# A nanobody against a bacterial HTH-like domain

A proline in one of the target's helices offers its rigid, nonpolar ring to a binder, amid a site rich in serines. The target is a bacterial HTH-like domain-containing protein, possibly a single domain of it, and the binder is a nanobody. All structures and binding effects here are computed rather than measured, and they may be mistaken.

Target sequence: MNKNDLAKKLHDMYSNAPEGYQVAHIHLFGVKYADAIQRNHYKISEIVSLSGIRPSYATEVSKGIKLSKYVLPKN

Starting nanobody: DVQLVESGGGLVQAGGSLRLSCAASGFTFSFENMYWGRQAPGKGREWVSGINSAGTLAAYAKSVKGRFTISRDNAKNTLYLQMNNLKPEDTALYYCARDDPDDPDGLYWGQGTQVTVSS

Backbone model:
């Protein structure tokens, strides 16, 4: 997955989240795509900016990436 | 000499519409992701919407999704916010912003334009 594909996924997961679950979906993005981000050495802040979402959510993506060492997504 | 100048604010009745503009200068607009934020009286500044440099992805705060539309015209160095179905809780000073090159989590803010929604 390239950087633009990841930005689209982040955008869609944020935008389609139920009310009150936006941050949970950002964490889920970090869990789900940690390998793709880390393997390719992408900057989290750049993926977040390309998605159009709030820049401070880069911190929440980072938390999801860290969590990926311990959890798997349900789907 | 980076400047973000907002315009188009005003007084509008609930249910009405406004279109905000932001004229950008002093940087290459087409390379920058752009944002709208707002600050209601007695509250902190909040992010409202963002759009990537190419204009291909736009995102919104939950409180405005479906009512507000961010867009950009890279040929005119201008950012827009179309605000429909305005509510009294949308009353705020609205700011144009770009990424802050010195803070990846922060924004560089314009001067703001006042939007007042009467009931």
């Amino acid at each position: 997955m390239n950087k633009n594909d990841l930005a689209k996924k982040l955008h869609d997961m944020y935008s389609n989240a139920p009310e009150g679950y936006q941050v949970a979906h950002i964490h889920l993005f970090g869990v789900k795509y940690a390998d793709a981000i880390q393997r390719n050495h992408y900057k989290i802040s750049e993926i977040v900016s390309l998605s159009g979402i709030r820049p401070s959510y880069a911190t929440e993506v980072s938390k999801g990436i860290k969590l990926s060492k311990y959890v798997l997504p349900k789907n | 000499d980076v400047q973000l100048v907002e315009s188009g604010g005003g007084l509008v009745q609930a249910g009405g519409s406004l279109r905000l503009s932001c004229a950008a200068s002093g940087f290459t607009f087409s390379f920058e992701n752009m944002y709208w934020g707002r600050q209601a009286p007695g509250k902190g500044r909040e992010w409202v919407s963002g759009i990537n440099s190419a204009g291909t992805l736009a995102a919104y705060a939950k409180s405005v999704k479906g009512r507000f539309t961010i867009s950009r015209d890279n040929a005119k160095n201008t950012l827009y916010l179309q605000m429909n179905n305005l509510k009294p809780e949308d009353t705020a000073l609205y700011y144009c912003a770009r990424d802050d090159p010195d803070d990846p989590d922060g924004l560089y803010w314009g001067q703001g334009t006042q939007v007042t929604v009467s009931s």

Residues are numbered sequentially along each chain, not by an antibody scheme. At the start, the binder's CDR1 and CDR3 meet the target around Ser49, Pro55, Ser56 and Thr59. CDR2 and nearby framework residues lie against the target's helix from Ala7 to Ser15 and its stretch from Leu50 to Arg54. Each round makes one swap in the running best.

## Round 1: p.Leu107Val

The p.Leu107Val form of the binder is predicted to grip the target far less tightly. Leu107, in CDR3, rests against target Pro55, and with valine no reliable binding arrangement emerges. Valine is also nonpolar but is one carbon shorter, so it may fail to reach the ring. Leucine stays.

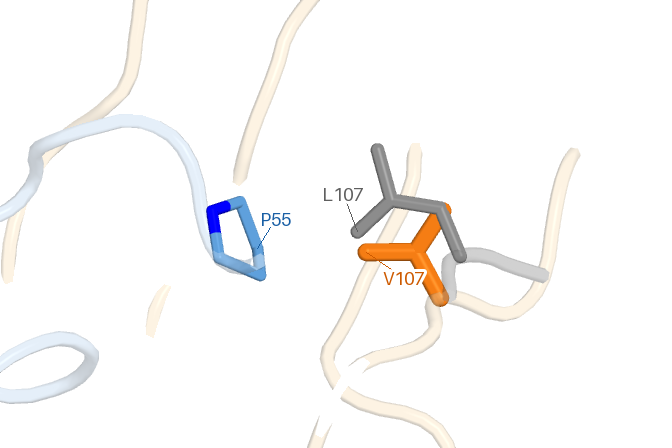
The p.Leu107Val swap beside target Pro55, with the old side chain gray, the new one orange and the target blue. Dashes in these pictures mark polar contacts in a single prediction; a bond that most other predictions lack is treated as absent in the text.

## Round 2: p.Leu57Phe

The computed binding call for p.Leu57Phe is a large loss. Leu57, in CDR2, nestles among target Ala7, Lys8, His11 and Ser51, whereas the phenylalanine variant cannot be placed with confidence. A broad, flat ring probably fits this niche poorly, and the swap is dropped.

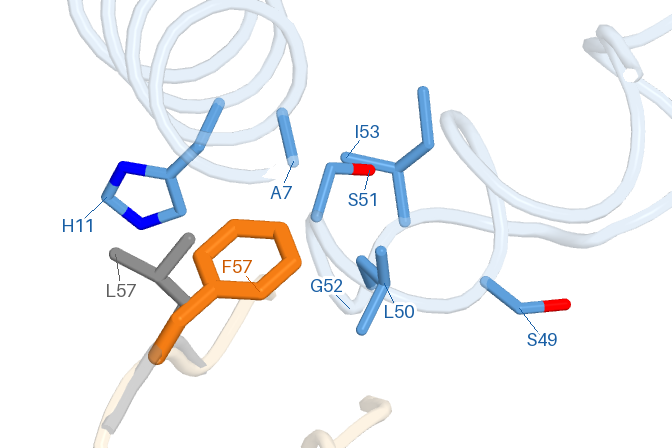
The p.Leu57Phe variant laid onto the earlier pose, near target Ala7, His11 and Ser51.

## Round 3: p.Ala58Trp

Here is what p.Ala58Trp does to this binder: it sharply lowers predicted affinity. The binder's Ala58, in CDR2, hydrogen-bonds to target His11 through its backbone. Tryptophan adds nothing to such a bond, and its bulk may keep the main chain from approaching. The variant finds no convincing fit, so alanine remains.

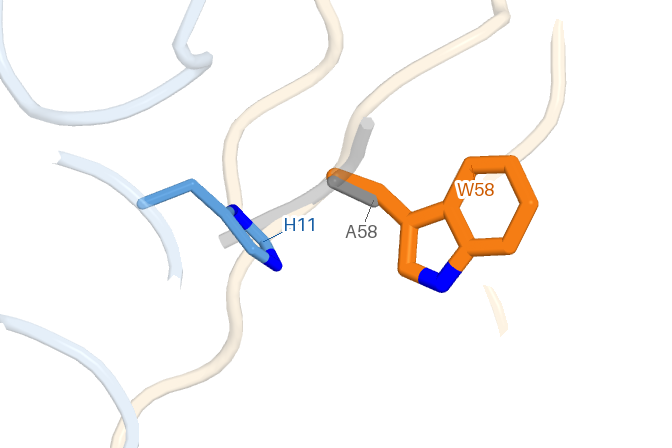
The binder's p.Ala58Trp swap with target His11.

## Round 4: p.Asp105Glu

Against the running best, p.Asp105Glu is predicted to make a far better binder. Asp105, in CDR3, touches target Ser56 and hydrogen-bonds to Thr59. Glutamate keeps both interactions and also reaches the target's Ala58. Its extra methylene may let the acid sit more comfortably along this helix. The swap is carried forward.

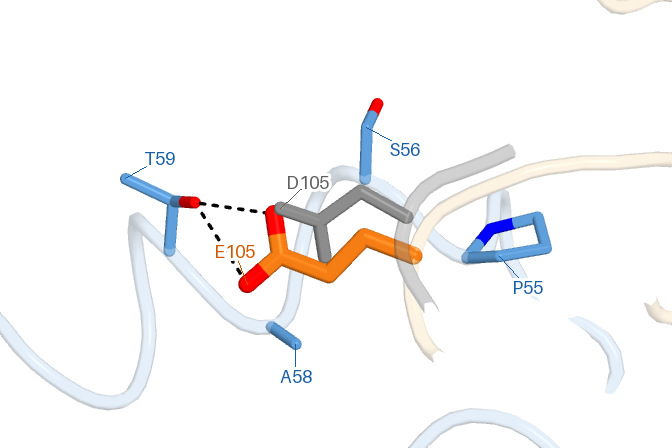
The p.Asp105Glu swap with target Pro55, Ser56, Ala58 and Thr59.

## Round 5: p.Ala59His

With p.Ala59His, modelled binding suffers badly. The methyl group of Ala59, in CDR2, tucks against target Tyr14 and Ile53, while histidine leaves the complex without a dependable structure. The space beside these two large side chains is probably too tight for an imidazole ring. Alanine is kept.

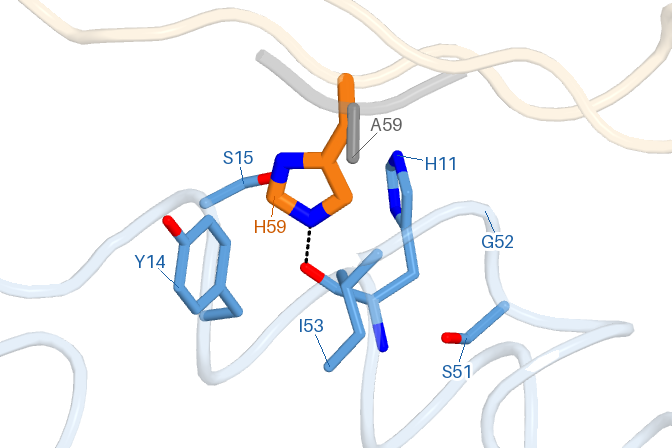
The p.Ala59His swap near target His11, Tyr14 and Ile53.

## Round 6: p.Leu57Asn

The p.Leu57Asn form is expected to hold the target far more weakly. Leucine's fit among target Ala7, Lys8, His11 and Ser51 gives way to an uncertain placement. Asparagine branches as leucine does, but its polar amide is costly to bury without partners. Taken with phenylalanine, this suggests that the niche selects for both shape and nonpolar character. Leu57 stays.

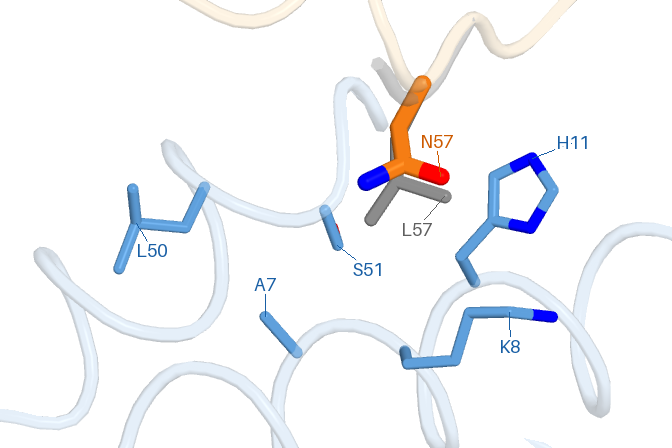
The p.Leu57Asn variant overlaid on the earlier pose, among target Ala7, Lys8, His11, Leu50 and Ser51.

## Round 7: p.Asp99Leu

The predicted binding call for p.Asp99Leu is a gain. Asp99, in CDR3, hydrogen-bonds to target Ser49 in the starting design, but in the running best it only grazes Ser49 and Pro55. Leucine settles against the proline, and the binder's Asn33 gains hydrogen bonds to the side chain and backbone of Ser49. Trading an underused charge for a nonpolar contact plausibly explains the benefit. Leu99 joins Glu105 in the running best.

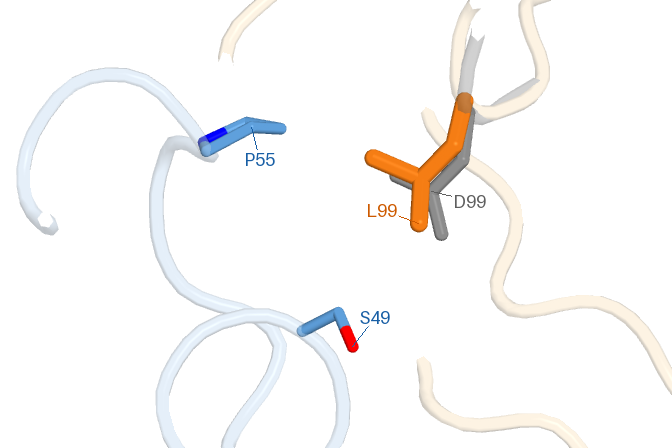
The p.Asp99Leu swap with target Ser49 and Pro55.

## Round 8: p.Leu107Phe

The effect of p.Leu107Phe is a steep fall in computed affinity. Phenylalanine still meets target Pro55, as leucine does, but the binder's Glu105 loses its contact with target Ala58. Aromatic rings often pair well with proline, yet this one may push the rest of CDR3 out of position. Leucine is retained.

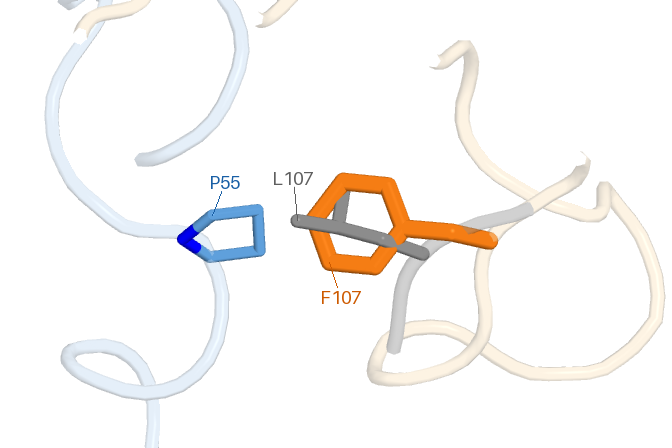
The p.Leu107Phe swap beside target Pro55.

## Round 9: p.Ala59Val

Compared with the running best, p.Ala59Val is predicted to give a much poorer binder. The binder's Ala59 now lies against target Tyr14, Gly52 and Ile53, and the valine variant has no trustworthy bound structure. As with histidine, crowding is the likely cause, even though valine is nonpolar and adds only two carbons. The swap is set aside.

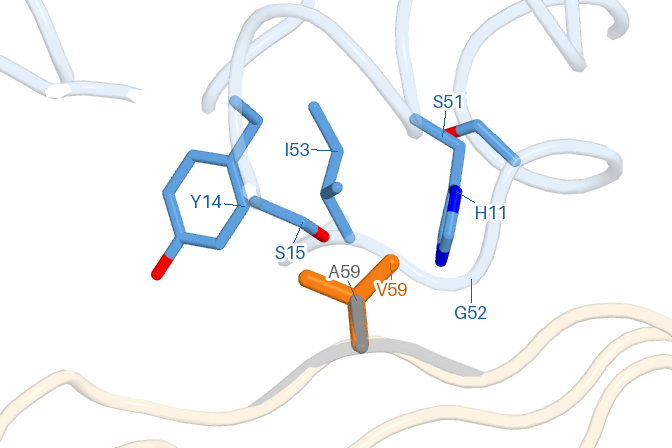
The p.Ala59Val variant laid onto the earlier pose, near target Tyr14, Gly52 and Ile53.

## Round 10: p.Asn52Tyr

In the case of p.Asn52Tyr, predicted binding suffers heavily. Asn52, in CDR2, leans on target Leu50 and hydrogen-bonds to its backbone. With tyrosine, the binder's position becomes doubtful. Tyrosine can form hydrogen bonds too, but its hydroxyl probably lies too far out to replace the compact amide. Asparagine remains.

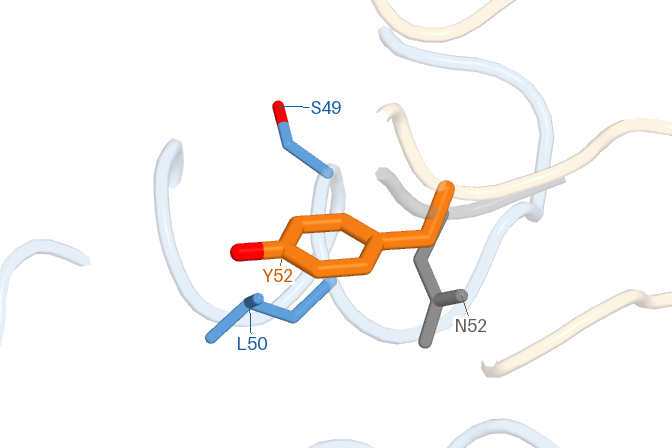
The p.Asn52Tyr swap with target Ser49 and Leu50.

## Round 11: p.Glu105Tyr

The p.Glu105Tyr form is modelled as gripping the target about as tightly as the running best. Both residues touch target Ala58 and make a backbone-to-backbone hydrogen bond with Ser56. Tyrosine gives up the bond to target Thr59 and gains a contact with Ser45. These changes may offset each other, or both may matter little. Glutamate stays.

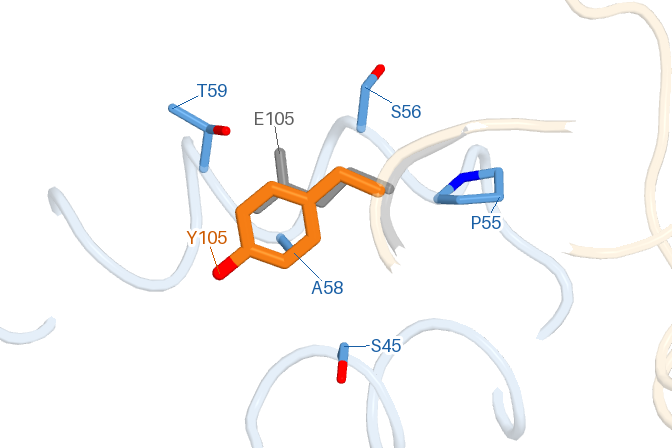
The p.Glu105Tyr swap with target Ser45, Ser56, Ala58 and Thr59.

## Round 12: p.Tyr35Val

For p.Tyr35Val, the computed verdict on binding is a large loss. Tyr35, in CDR1, lies against target Pro55, whereas valine makes no lasting contact. The binder shifts, its Leu107 leaves the proline, and its Glu105 loses target Ala58 and Thr59. The tyrosine ring therefore seems to brace CDR3's contacts as well as supplying its own, and it is kept.

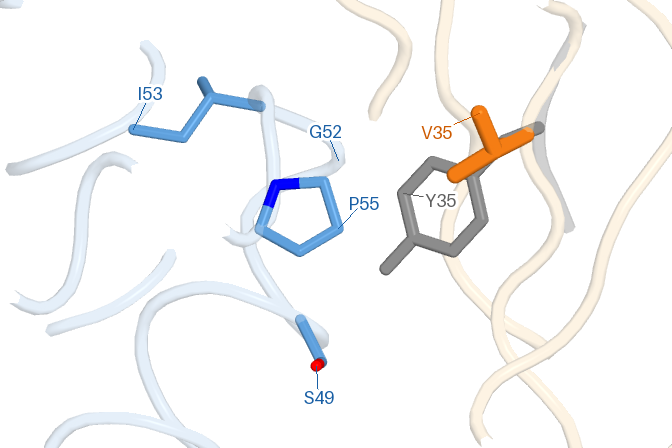
The p.Tyr35Val swap with target Ser49, Gly52, Ile53 and Pro55.

## Round 13: p.Asn52Leu

What p.Asn52Leu does is lower the expected affinity greatly. Leucine is close to asparagine in size, but its side chain cannot hydrogen-bond to the backbone of target Leu50, and no well-defined complex results. Together with the tyrosine result, this points to a need for a short polar group. Asn52 keeps its place.

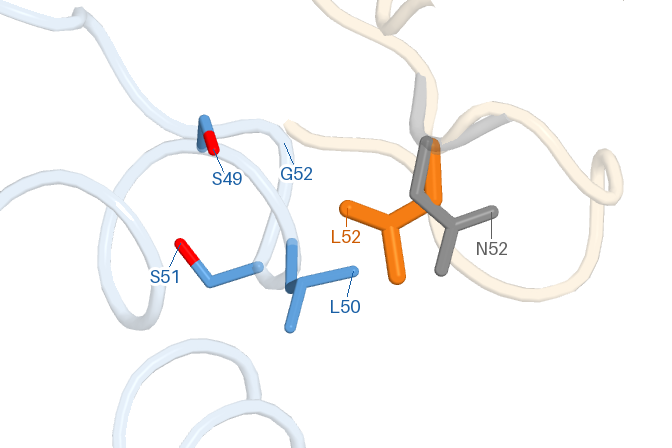
The p.Asn52Leu variant overlaid on the earlier pose, beside target Ser49 through Gly52.

## Round 14: p.Asn33Ser

Against the running best, p.Asn33Ser is predicted to yield a better binder. Asn33, in CDR1, presses against target Ser49 and hydrogen-bonds to both its side chain and its backbone. Serine keeps the bonds without the close packing. No added contact explains the gain, though the smaller residue may bond with less strain. The swap is carried forward.

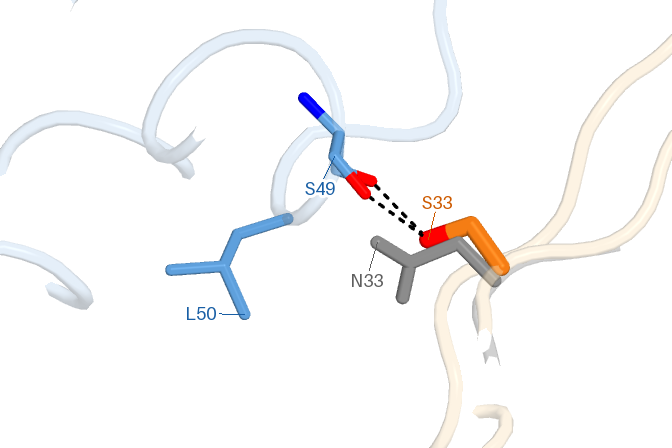
The p.Asn33Ser swap with target Ser49 and Leu50.

## Round 15: p.Gly50Arg

With p.Gly50Arg, computed binding suffers severely. The binder's Gly50, in CDR2, just brushes target Gly52, and the arginine variant has no credible placement. Where two glycines face each other, there is probably little room for a long, charged side chain. Glycine stays.

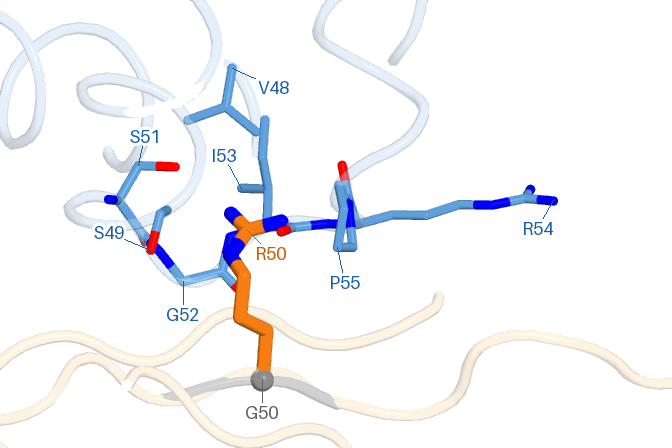
The p.Gly50Arg variant laid onto the earlier pose, near target Ser49, Gly52, Ile53 and Arg54.

## Round 16: p.Glu105Gly

The p.Glu105Gly form is predicted to hold the target about as tightly as the running best. Glutamate's contact with target Ala58 and its hydrogen bond to Thr59 disappear, and glycine only skims Pro55 and Ser56. The contacts do not explain this tolerance. Since glycine and tyrosine both roughly match glutamate, the gain in round 4 may owe more to removing aspartate than to anything glutamate adds. The running best is unchanged.

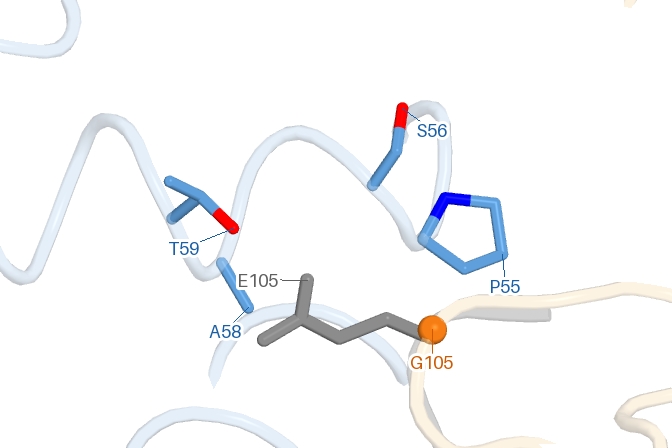
The p.Glu105Gly swap with target Pro55, Ser56, Ala58 and Thr59.

## The design with p.Asn33Ser + p.Asp99Leu + p.Asp105Glu

The best design of the series carries p.Asn33Ser + p.Asp99Leu + p.Asp105Glu. It is predicted to bind far better than the start, and its interface is modelled with confidence.

Final nanobody: DVQLVESGGGLVQAGGSLRLSCAASGFTFSFESMYWGRQAPGKGREWVSGINSAGTLAAYAKSVKGRFTISRDNAKNTLYLQMNNLKPEDTALYYCARLDPDDPEGLYWGQGTQVTVSS

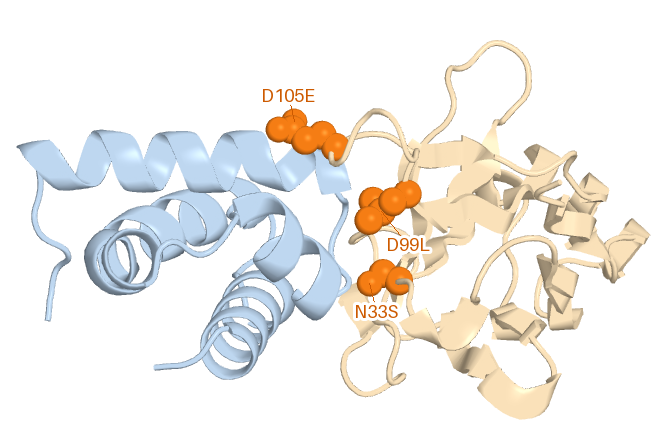
The whole final complex, with the target pale blue, the binder pale orange and the side chains that differ from the start as orange spheres.

## What this target wants from a binder

The predictions favor a fitted, largely nonpolar cover for target Pro55, made of the binder's Tyr35, Leu99 and Leu107. Beside it they favor short polar side chains, with binder Ser33 bonding to target Ser49 and binder Asn52 to the backbone of target Leu50.

Elsewhere in CDR2, the preference is for leucine at 57, against the target helix bearing Ala7 and His11, and for very small residues at 50, 58 and 59. The framework also takes part, although no swap tests it. Binder Trp47 lies against target Tyr14, Ile53 and Arg54, binder Tyr60 and Lys65 hydrogen-bond to target Tyr14 and Ser15 respectively, and binder Lys62 touches target Glu19.

Binder position 105 is permissive, accepting glutamate, tyrosine or glycine, though aspartate fares much worse. The predictions also argue against aspartate at 99, added bulk at 50, 58 or 59, valine in place of the ring at 35, and tyrosine or leucine at 52. Nonpolar character alone appears insufficient, since phenylalanine at 57 and either valine or phenylalanine at 107 all fall well short of leucine.